User: The target is an immunity protein 30 domain-containing protein from Neisseriaceae, possibly just one domain of it, and the binder is a nanobody.

Target: MKRKLVDILSNGDLSDMDKNNLILDLAEVQDSDLYMGILKYLDDKQFIKYHNIFIYALTFYPPEPLFDRAIKWIVNANFDIAHNAFNILNNIKEIDGDQVDNAFEYLTTSLHQKHEDWRSELIEETLNMFD

Starting nanobody: QVQLQESGGGLVQAGGSLRLSCAASGRTSDLGTVGWFRQAPGKEREFVATVLLRNDILVYADFVKGRFTLSRDNAKNMVYLQMNSLKPEDTAVYYCGARGASSGDRNFDSADYWGQGTQVTVSS

The predicted pose of the binder on its target:
């Protein structure tokens, strides 16, 4: 059970600043319960108020396990999440060739679909990472 | 143009290690990737590992499974492949391959420039 994140967020005695600081303290030590909790709730609209701190906290963790999710966020998530996903991708040091091939095909196919200009530009910029 | 020269191949017992080196010279600033490929007897050349020079991302074929490590020394224009836990099925000619940054081809099984290859033989 990913209790640490929910315990922080539901604590009525904590200001938003206090909640953010506790989340970052846990992220700095790469706490695994925080990580799993963030992944569980990042796409939950109930927690949209906290998405910025969630994504920033994820940057303290190894980015490689987030590769496939970040690629999907580039194509499917809102503006803020998609751009933070791009930032996560910028920190990747190692990936499997199969993951890159799959991501390239997915991103290239997605460009055939109609998107807002900012998303098409972001998808193209992401493809350039693999050039 | 770009010239690539491999070294470090040889004969090694199963379970052993080798370190391959690729020296790059010429117009290396135009490169997008530098990496390693291999070709076993009777088989097609296959991708092993490469580095994306724009952002230093390392890309590995699935079969290496952490046994091979790619690294580079930018000051010396060298790319290294450390091969550990070698198996007889790793026996192949290993080629350094590089692709130009402007090629537009992100297919990891291709390269624009090739070295002459270095033989790696793993005995049981």
């Amino acid at each position: 059970m990913k209790r640490k994140l929910v315990d922080i967020l539901s604590n009525g005695d904590l200001s938003d600043m206090d909640k953010n600081n506790l989340i970052l303290d846990l992220a700095e030590v790469q706490d695994s319960d925080l990580y799993m909790g963030i992944l569980k709730y990042l796409d939950d609209k109930q927690f949209i108020k906290y998405h910025n701190i969630f994504i920033y906290a994820l940057t303290f963790y190894p980015p490689e396990p987030l590769f496939d999710r970040a690629i999907k966020w580039i194509v499917n998530a809102n503006f803020d999440i998609a751009h933070n996903a791009f930032n996560i991708l910028n920190n990747i040091k190692e990936i499997d060739g199969d993951q890159v091939d799959n991501a390239f095909e997915y991103l290239t196919t997605s460009l055939h679909q109609k998107h807002e200009d900012w998303r098409s530009e972001l998808i193209e910029e992401t493809l350039n990472m693999f050039d | 143009q770009v010239q690539l020269q491999e070294s470090g191949g040889g004969l090694v017992q199963a379970g052993g290690s080798l370190r391959l080196s690729c020296a790059a010279s010429g117009r290396t600033s135009d490169l997008g990737t530098v990496g390693w490929f291999r070709q076993a007897p009777g088989k097609e050349r296959e991708f092993v590992a490469t580095v994306l020079l724009r952002n230093d991302i390392l890309v590995y074929a699935d079969f290496v499974k952490g046994r091979f490590t790619l690294s580079r020394d930018n000051a010396k224009n060298m790319v290294y492949l450390q091969m550990n836990s070698l198996k007889p099925e790793d026996t192949a000619v290993y080629y350094c391959g590089a692709r130009g940054a402007s090629s537009g081809d992100r297919n990891f099984d291709s390269a624009d420039y090739w070295g002459q290859g270095t033989q790696v033989t793993v005995s049981s």

How does this design sit?

Model: All structures and binding changes here come from computation, not measurement. Numbering is sequential along each chain, rather than by an antibody scheme.

The binder's Leu58 and Tyr60 pair backbone to backbone with the target's Lys93 to Gly97 stretch. Binder residues Leu52, Ile57, Val59 and Phe108 cover a hydrophobic patch of target Ile95, Val100 and Phe130, while CDR3 reaches the target's terminal Asp131. This design is the initial template, the best so far against which each variant is compared.

User: Binder Gly32 and Arg54 graze target Asp131, Arg54 also Asn128, and binder Asp56 grazes target Lys93. Will the target be bound less tightly after G32R, R54P and D56F?

Model: Yes, less tightly by prediction, so the template stays. No reliable pose emerges. Proline may distort CDR2, but the three effects cannot be separated.

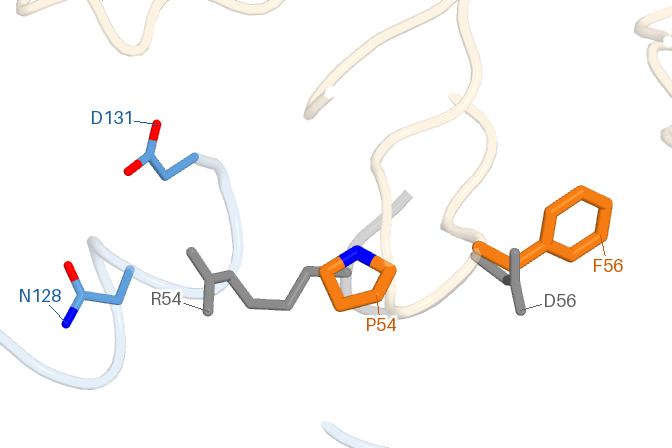
D56F and R54P, overlaid on the earlier pose near target Asn128 and Asp131, with old side chains gray, new ones orange and target residues blue. These views use one predicted model apiece and draw its polar contacts as dashes; the discussion ignores those that don't recur across predictions.

User: In CDR3, Arg99 has no steady contact, Ala101 brushes target Asp131, and Arg106 lies against target Phe104 and salt-bridges Asp131. Would the R99D, A101T, R106T variant bind better or worse than the template?

Model: Far worse, the prediction says, and it is dropped. Its placement is uncertain, but trading two positive charges for a negative one probably suits this acidic site poorly.

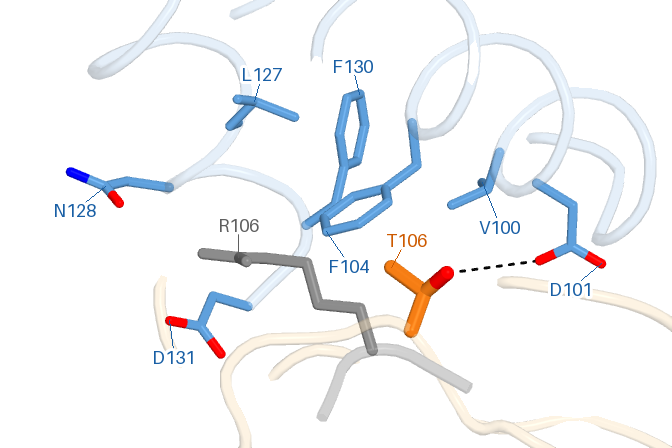
R106T near target Phe104, Asn128 and Asp131.

User: Binder Leu58 rests on target Glu94, besides its backbone pairing. Is L58S with R106L, which replaces that same salt-bridging arginine, a downgrade?

Model: Yes, a large predicted downgrade, also discarded, with no dependable pose. Leucine cannot form the salt bridge, and serine offers less packing, so either could contribute.

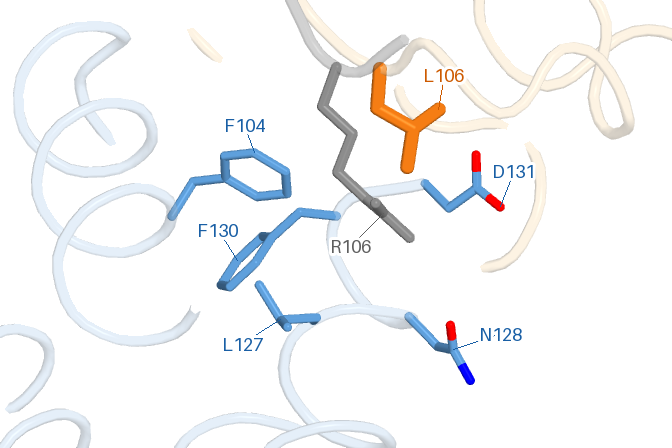
R106L, overlaid on the earlier pose near target Phe104 and Asp131.

User: Binder Leu52 packs against target Phe130, and binder Phe108 against target Val100. Should I expect L52F and F108H to boost binding?

Model: Yes, a boost is likely, and this becomes the template. Phe52 covers both Val100 and Phe130. His108 contacts target Gly97, Val100 and Asp101, hydrogen-bonding to the last. Binder Arg54 and Arg99 gain polar bonds to target Asp131, although binder Asp109 now sits near the like-charged Asp101. Plausibly the larger ring fills the hydrophobic patch while histidine suits its polar rim, but neither mutation is tested alone.

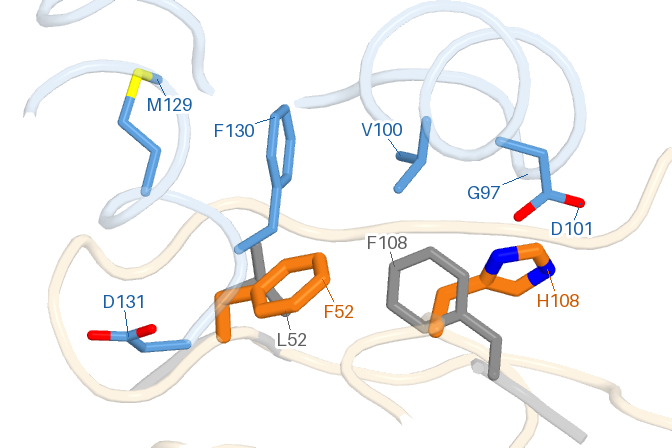
F108H and L52F with target Val100, Asp101 and Phe130.

User: Besides Phe52 on that patch, the template has Arg54 salt-bridging target Glu125 and Asp131, and Ile57 against target Ile95. Which way do F52V, R54G and I57R shift affinity?

Model: Downward; predicted affinity drops sharply, and the template holds. The pose is unresolved, but shrinking the ring, removing salt bridges and putting charge on a greasy surface could all hurt.

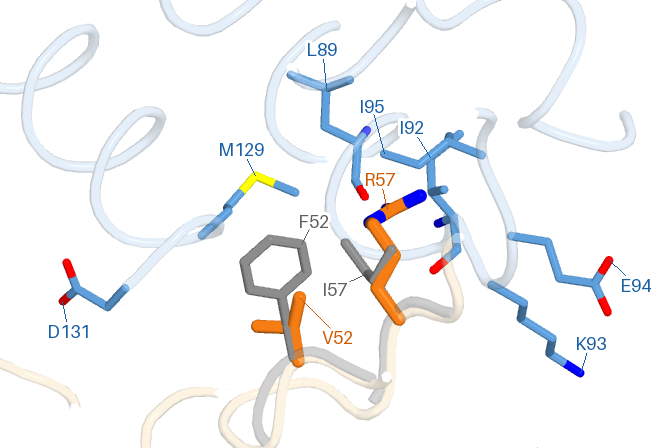
I57R and F52V, overlaid on the earlier pose near target Ile92, Ile95 and Met129.

User: Binder Asn55 hydrogen-bonds to the backbone of target Met129, while binder Ile57 and Leu58 lie on target Ile95 and Glu94. Do N55Y, I57F and L58M strengthen binding?

Model: No, modelled binding gets much weaker, so none is kept. With no trustworthy pose, I can only suggest that two new aromatic rings crowd CDR2.

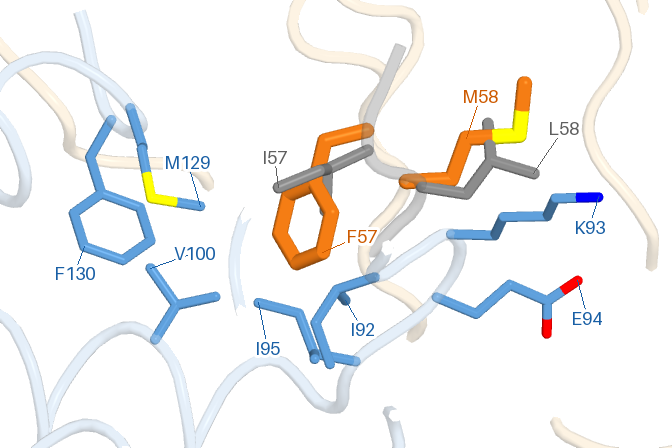
I57F and L58M, overlaid on the earlier pose near target Glu94, Ile95 and Phe130.

User: Binder Gly32 and Ala101 each only skim target Asp131. Will the target be bound less tightly after G32A and A101H?

Model: No, about equally tightly in the prediction, and the template is unchanged. Both new residues still just skim Asp131, and binder Arg99 swaps its bond to that residue's backbone for a salt bridge. Little seems gained or lost.

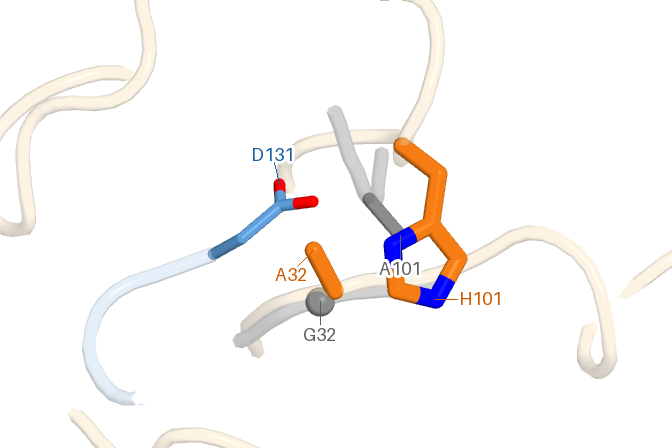
A101H and G32A beside target Asp131.

User: Binder Ile57 sits on target Ile95, Arg99 now bonds to the backbone of target Phe130 and Asp131, and Asn107 lightly touches target Asp101 and Phe104. Would I57D, R99G and N107G bind better or worse?

Model: Far worse by computation, and they are set aside. No clear pose results. Aspartate is a poor partner for isoleucine, and the glycines may loosen CDR3 while removing Arg99's bonds.

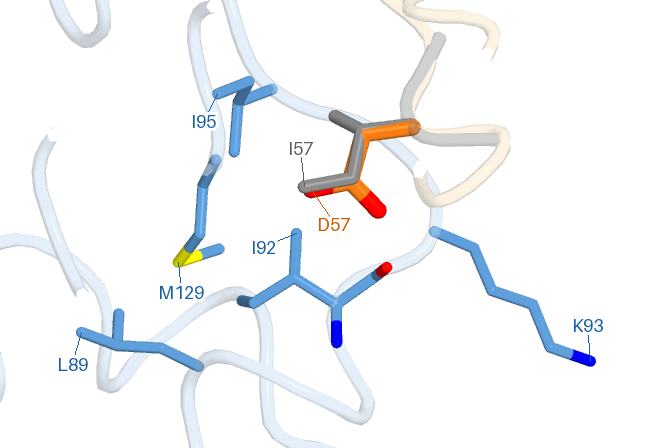
I57D, overlaid on the earlier pose near target Ile92 and Ile95.

User: Binder Ile57 and Leu58 still lie along target Ile95 and Glu94, with binder Asn107 near target Asp101. Should I57V, L58F and N107D count as a downgrade?

Model: Yes, a predicted downgrade, so the template stands. The pose is again doubtful. Asp107 might repel Asp101, or the CDR2 substitutions might fit less snugly.

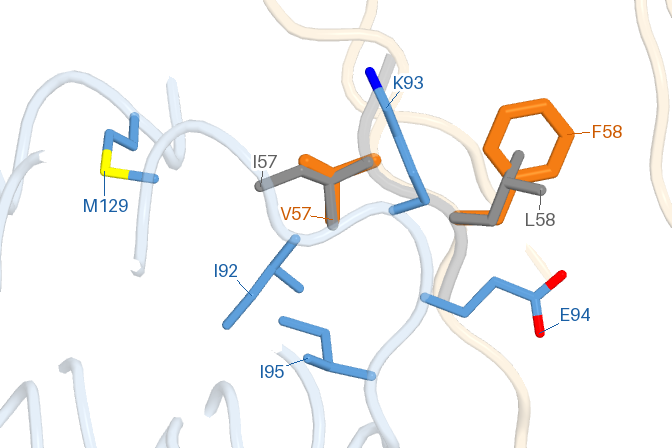
L58F and I57V near target Glu94 and Ile95.

User: Binder Phe52 spans target Val100 and Phe130, and binder Leu58 leans on target Glu94. Should I expect a boost from F52W and L58N?

Model: No, expect a decline; neither is carried forward. Trp52 keeps its packing, reaches target Asp131 and bonds to the backbone of Phe130, and binder Asn55 gains packing on target Met129. However, binder Arg54 and Arg99 lose their bonds to Asp131. Asn58 retains the backbone pairing but loses Glu94. Tryptophan may disturb the target's tail, or leucine's packing may be missed.

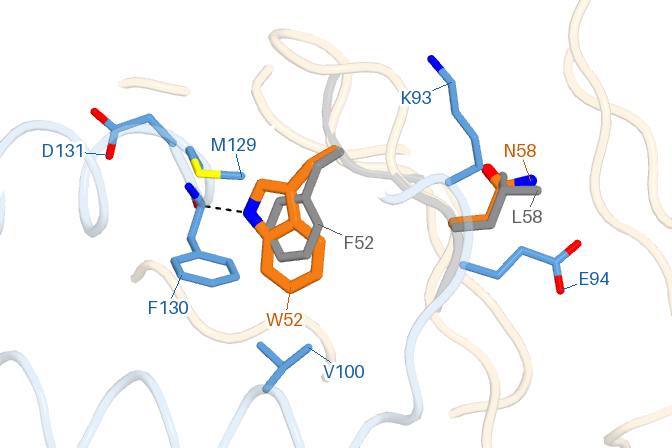
F52W and L58N with target Glu94, Val100, Phe130 and Asp131.

User: Binder Arg54 bridges target Glu125 and Asp131, and binder Ser102 hardly meets Asp131. Which way do R54S and S102L shift affinity?

Model: Downward; affinity likely falls a long way, leaving the template in place. There is no convincing pose. Every variant replacing Arg54 has fared worse, suggesting its charge matters, though each carries other mutations.

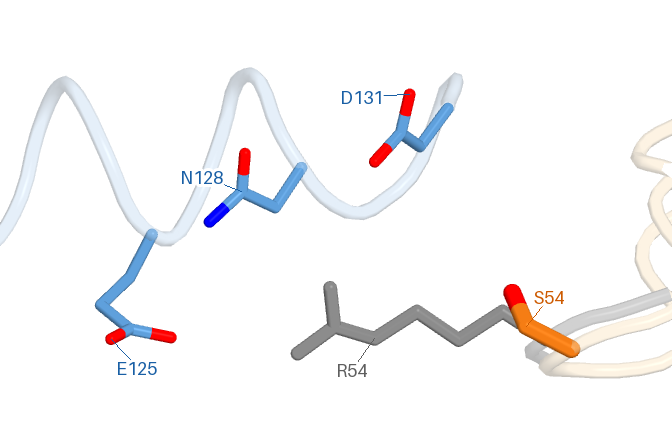
R54S near target Glu125, Asn128 and Asp131.

User: Binder Val59 touches target Val100, Arg106 holds target Phe104 and Asp131, and Asn107 grazes target Asp101 and Phe104. Do V59L, R106K and N107S strengthen binding?

Model: Yes, predicted binding strengthens, making this the template. Leu59 packs against target Ile95 and Gly97, Lys106 keeps Phe104 and the salt bridge, and Ser107 just brushes Asp101. Binder His108 adds a backbone bond to Asp101, and binder Asp109 no longer crowds that acid, though binder Tyr60 loses its bond to Gly97. Unlike threonine or leucine, lysine preserves the charge at 106; the gain may come from repacking and reduced repulsion.

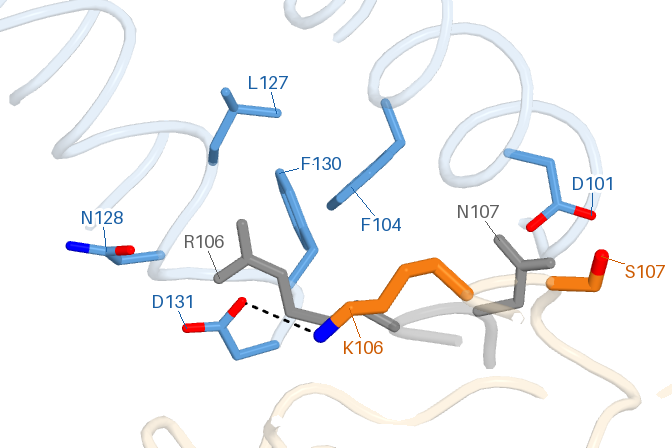
R106K and N107S near target Asp101, Phe104 and Asp131.

User: Binder Asn55 bonds to the backbone of target Met129, and binder Ala101 barely reaches target Asp131. Will the target be bound less tightly after N55S and A101H?

Model: No, more tightly by prediction, and both join the template. Ser55 keeps the bond and also nestles against Met129, His101 packs against Asp131, and binder Ile57 gains target Phe130. The smaller serine may let CDR2 settle closer. A101H made no evident difference alongside G32A, which hints at serine's role, but the template has since changed.

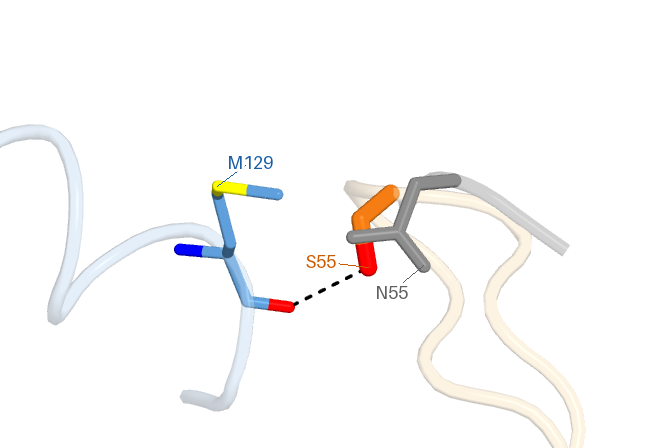
N55S beside target Met129.

User: Binder Asp30 and Gly100 make no lasting contact, and binder Gly32 skims target Asp131. Would D30T, G32A and G100S bind better or worse?

Model: Far worse, as modelled, so they are dropped. Thr30 and Ser100 remain out of contact, Ala32 packs against Asp131, and binder Arg99 loses its bond to target Phe130. The contacts hardly explain so large a fall; Gly100 may be needed for CDR3's shape.

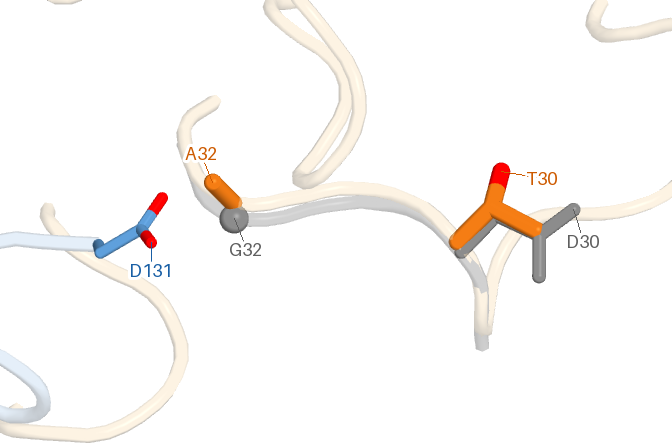
G32A and D30T near target Asp131.

User: Binder Phe52 covers target Val100 and Phe130, Ser107 brushes target Asp101, and His108 bonds to target Gly97 and Asp101. Is F52K, S107D and H108Y a downgrade?

Model: Yes, a large predicted downgrade, without a credible pose, and the template remains. Likely liabilities are lysine on the hydrophobic patch, aspartate near Asp101 and the loss of histidine's bonds.

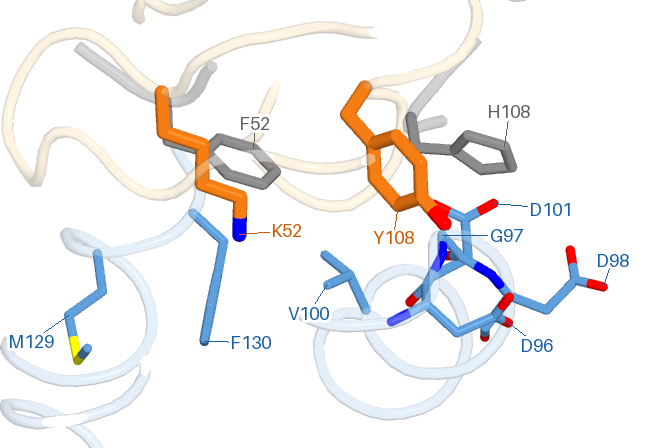
H108Y and F52K, overlaid on the earlier pose near target Val100, Asp101 and Phe130.

User: Which design comes out best overall?

Model: The one carrying L52F, N55S, V59L, A101H, R106K, N107S and F108H. Its predicted binding is far better than the start's, with moderate confidence in the interface.

Final nanobody: QVQLQESGGGLVQAGGSLRLSCAASGRTSDLGTVGWFRQAPGKEREFVATVFLRSDILLYADFVKGRFTLSRDNAKNMVYLQMNSLKPEDTAVYYCGARGHSSGDKSHDSADYWGQGTQVTVSS

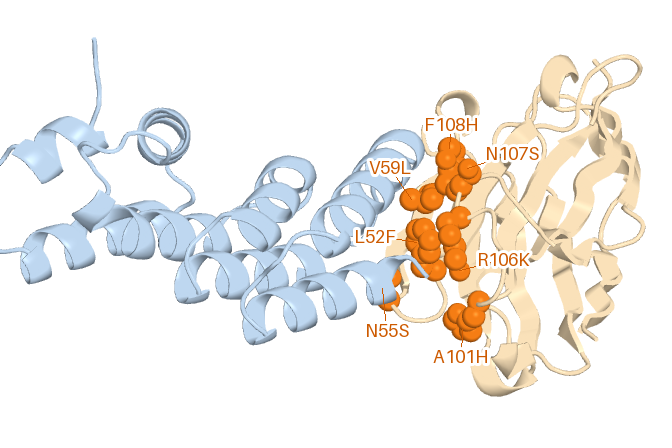
The final complex, target pale blue and binder pale orange, with side chains that differ from the start as orange spheres.

User: What does this target want from a binder?

Model: The predictions favor a hydrophobic center with a polar, positive rim, though grouped mutations leave individual roles uncertain. Binder Phe52, Ile57 and Leu59 cover target Ile92, Ile95, Val100 and Phe130, while Leu58 pairs with the backbone of target Lys93 and Ile95. Around them, the favored residues are positive ones at binder 54 and 106 for target Asp131, Arg99 for the backbone of target Phe130, a small hydrogen bonder at 55 for target Met129, and histidine at 108 for target Gly97 and Asp101.

They argue against charge at binder 52 or 57, acids at 99 or 107, removing the positive rim, and adding further bulky rings to CDR2. Even loop positions with no steady target contact deserve caution.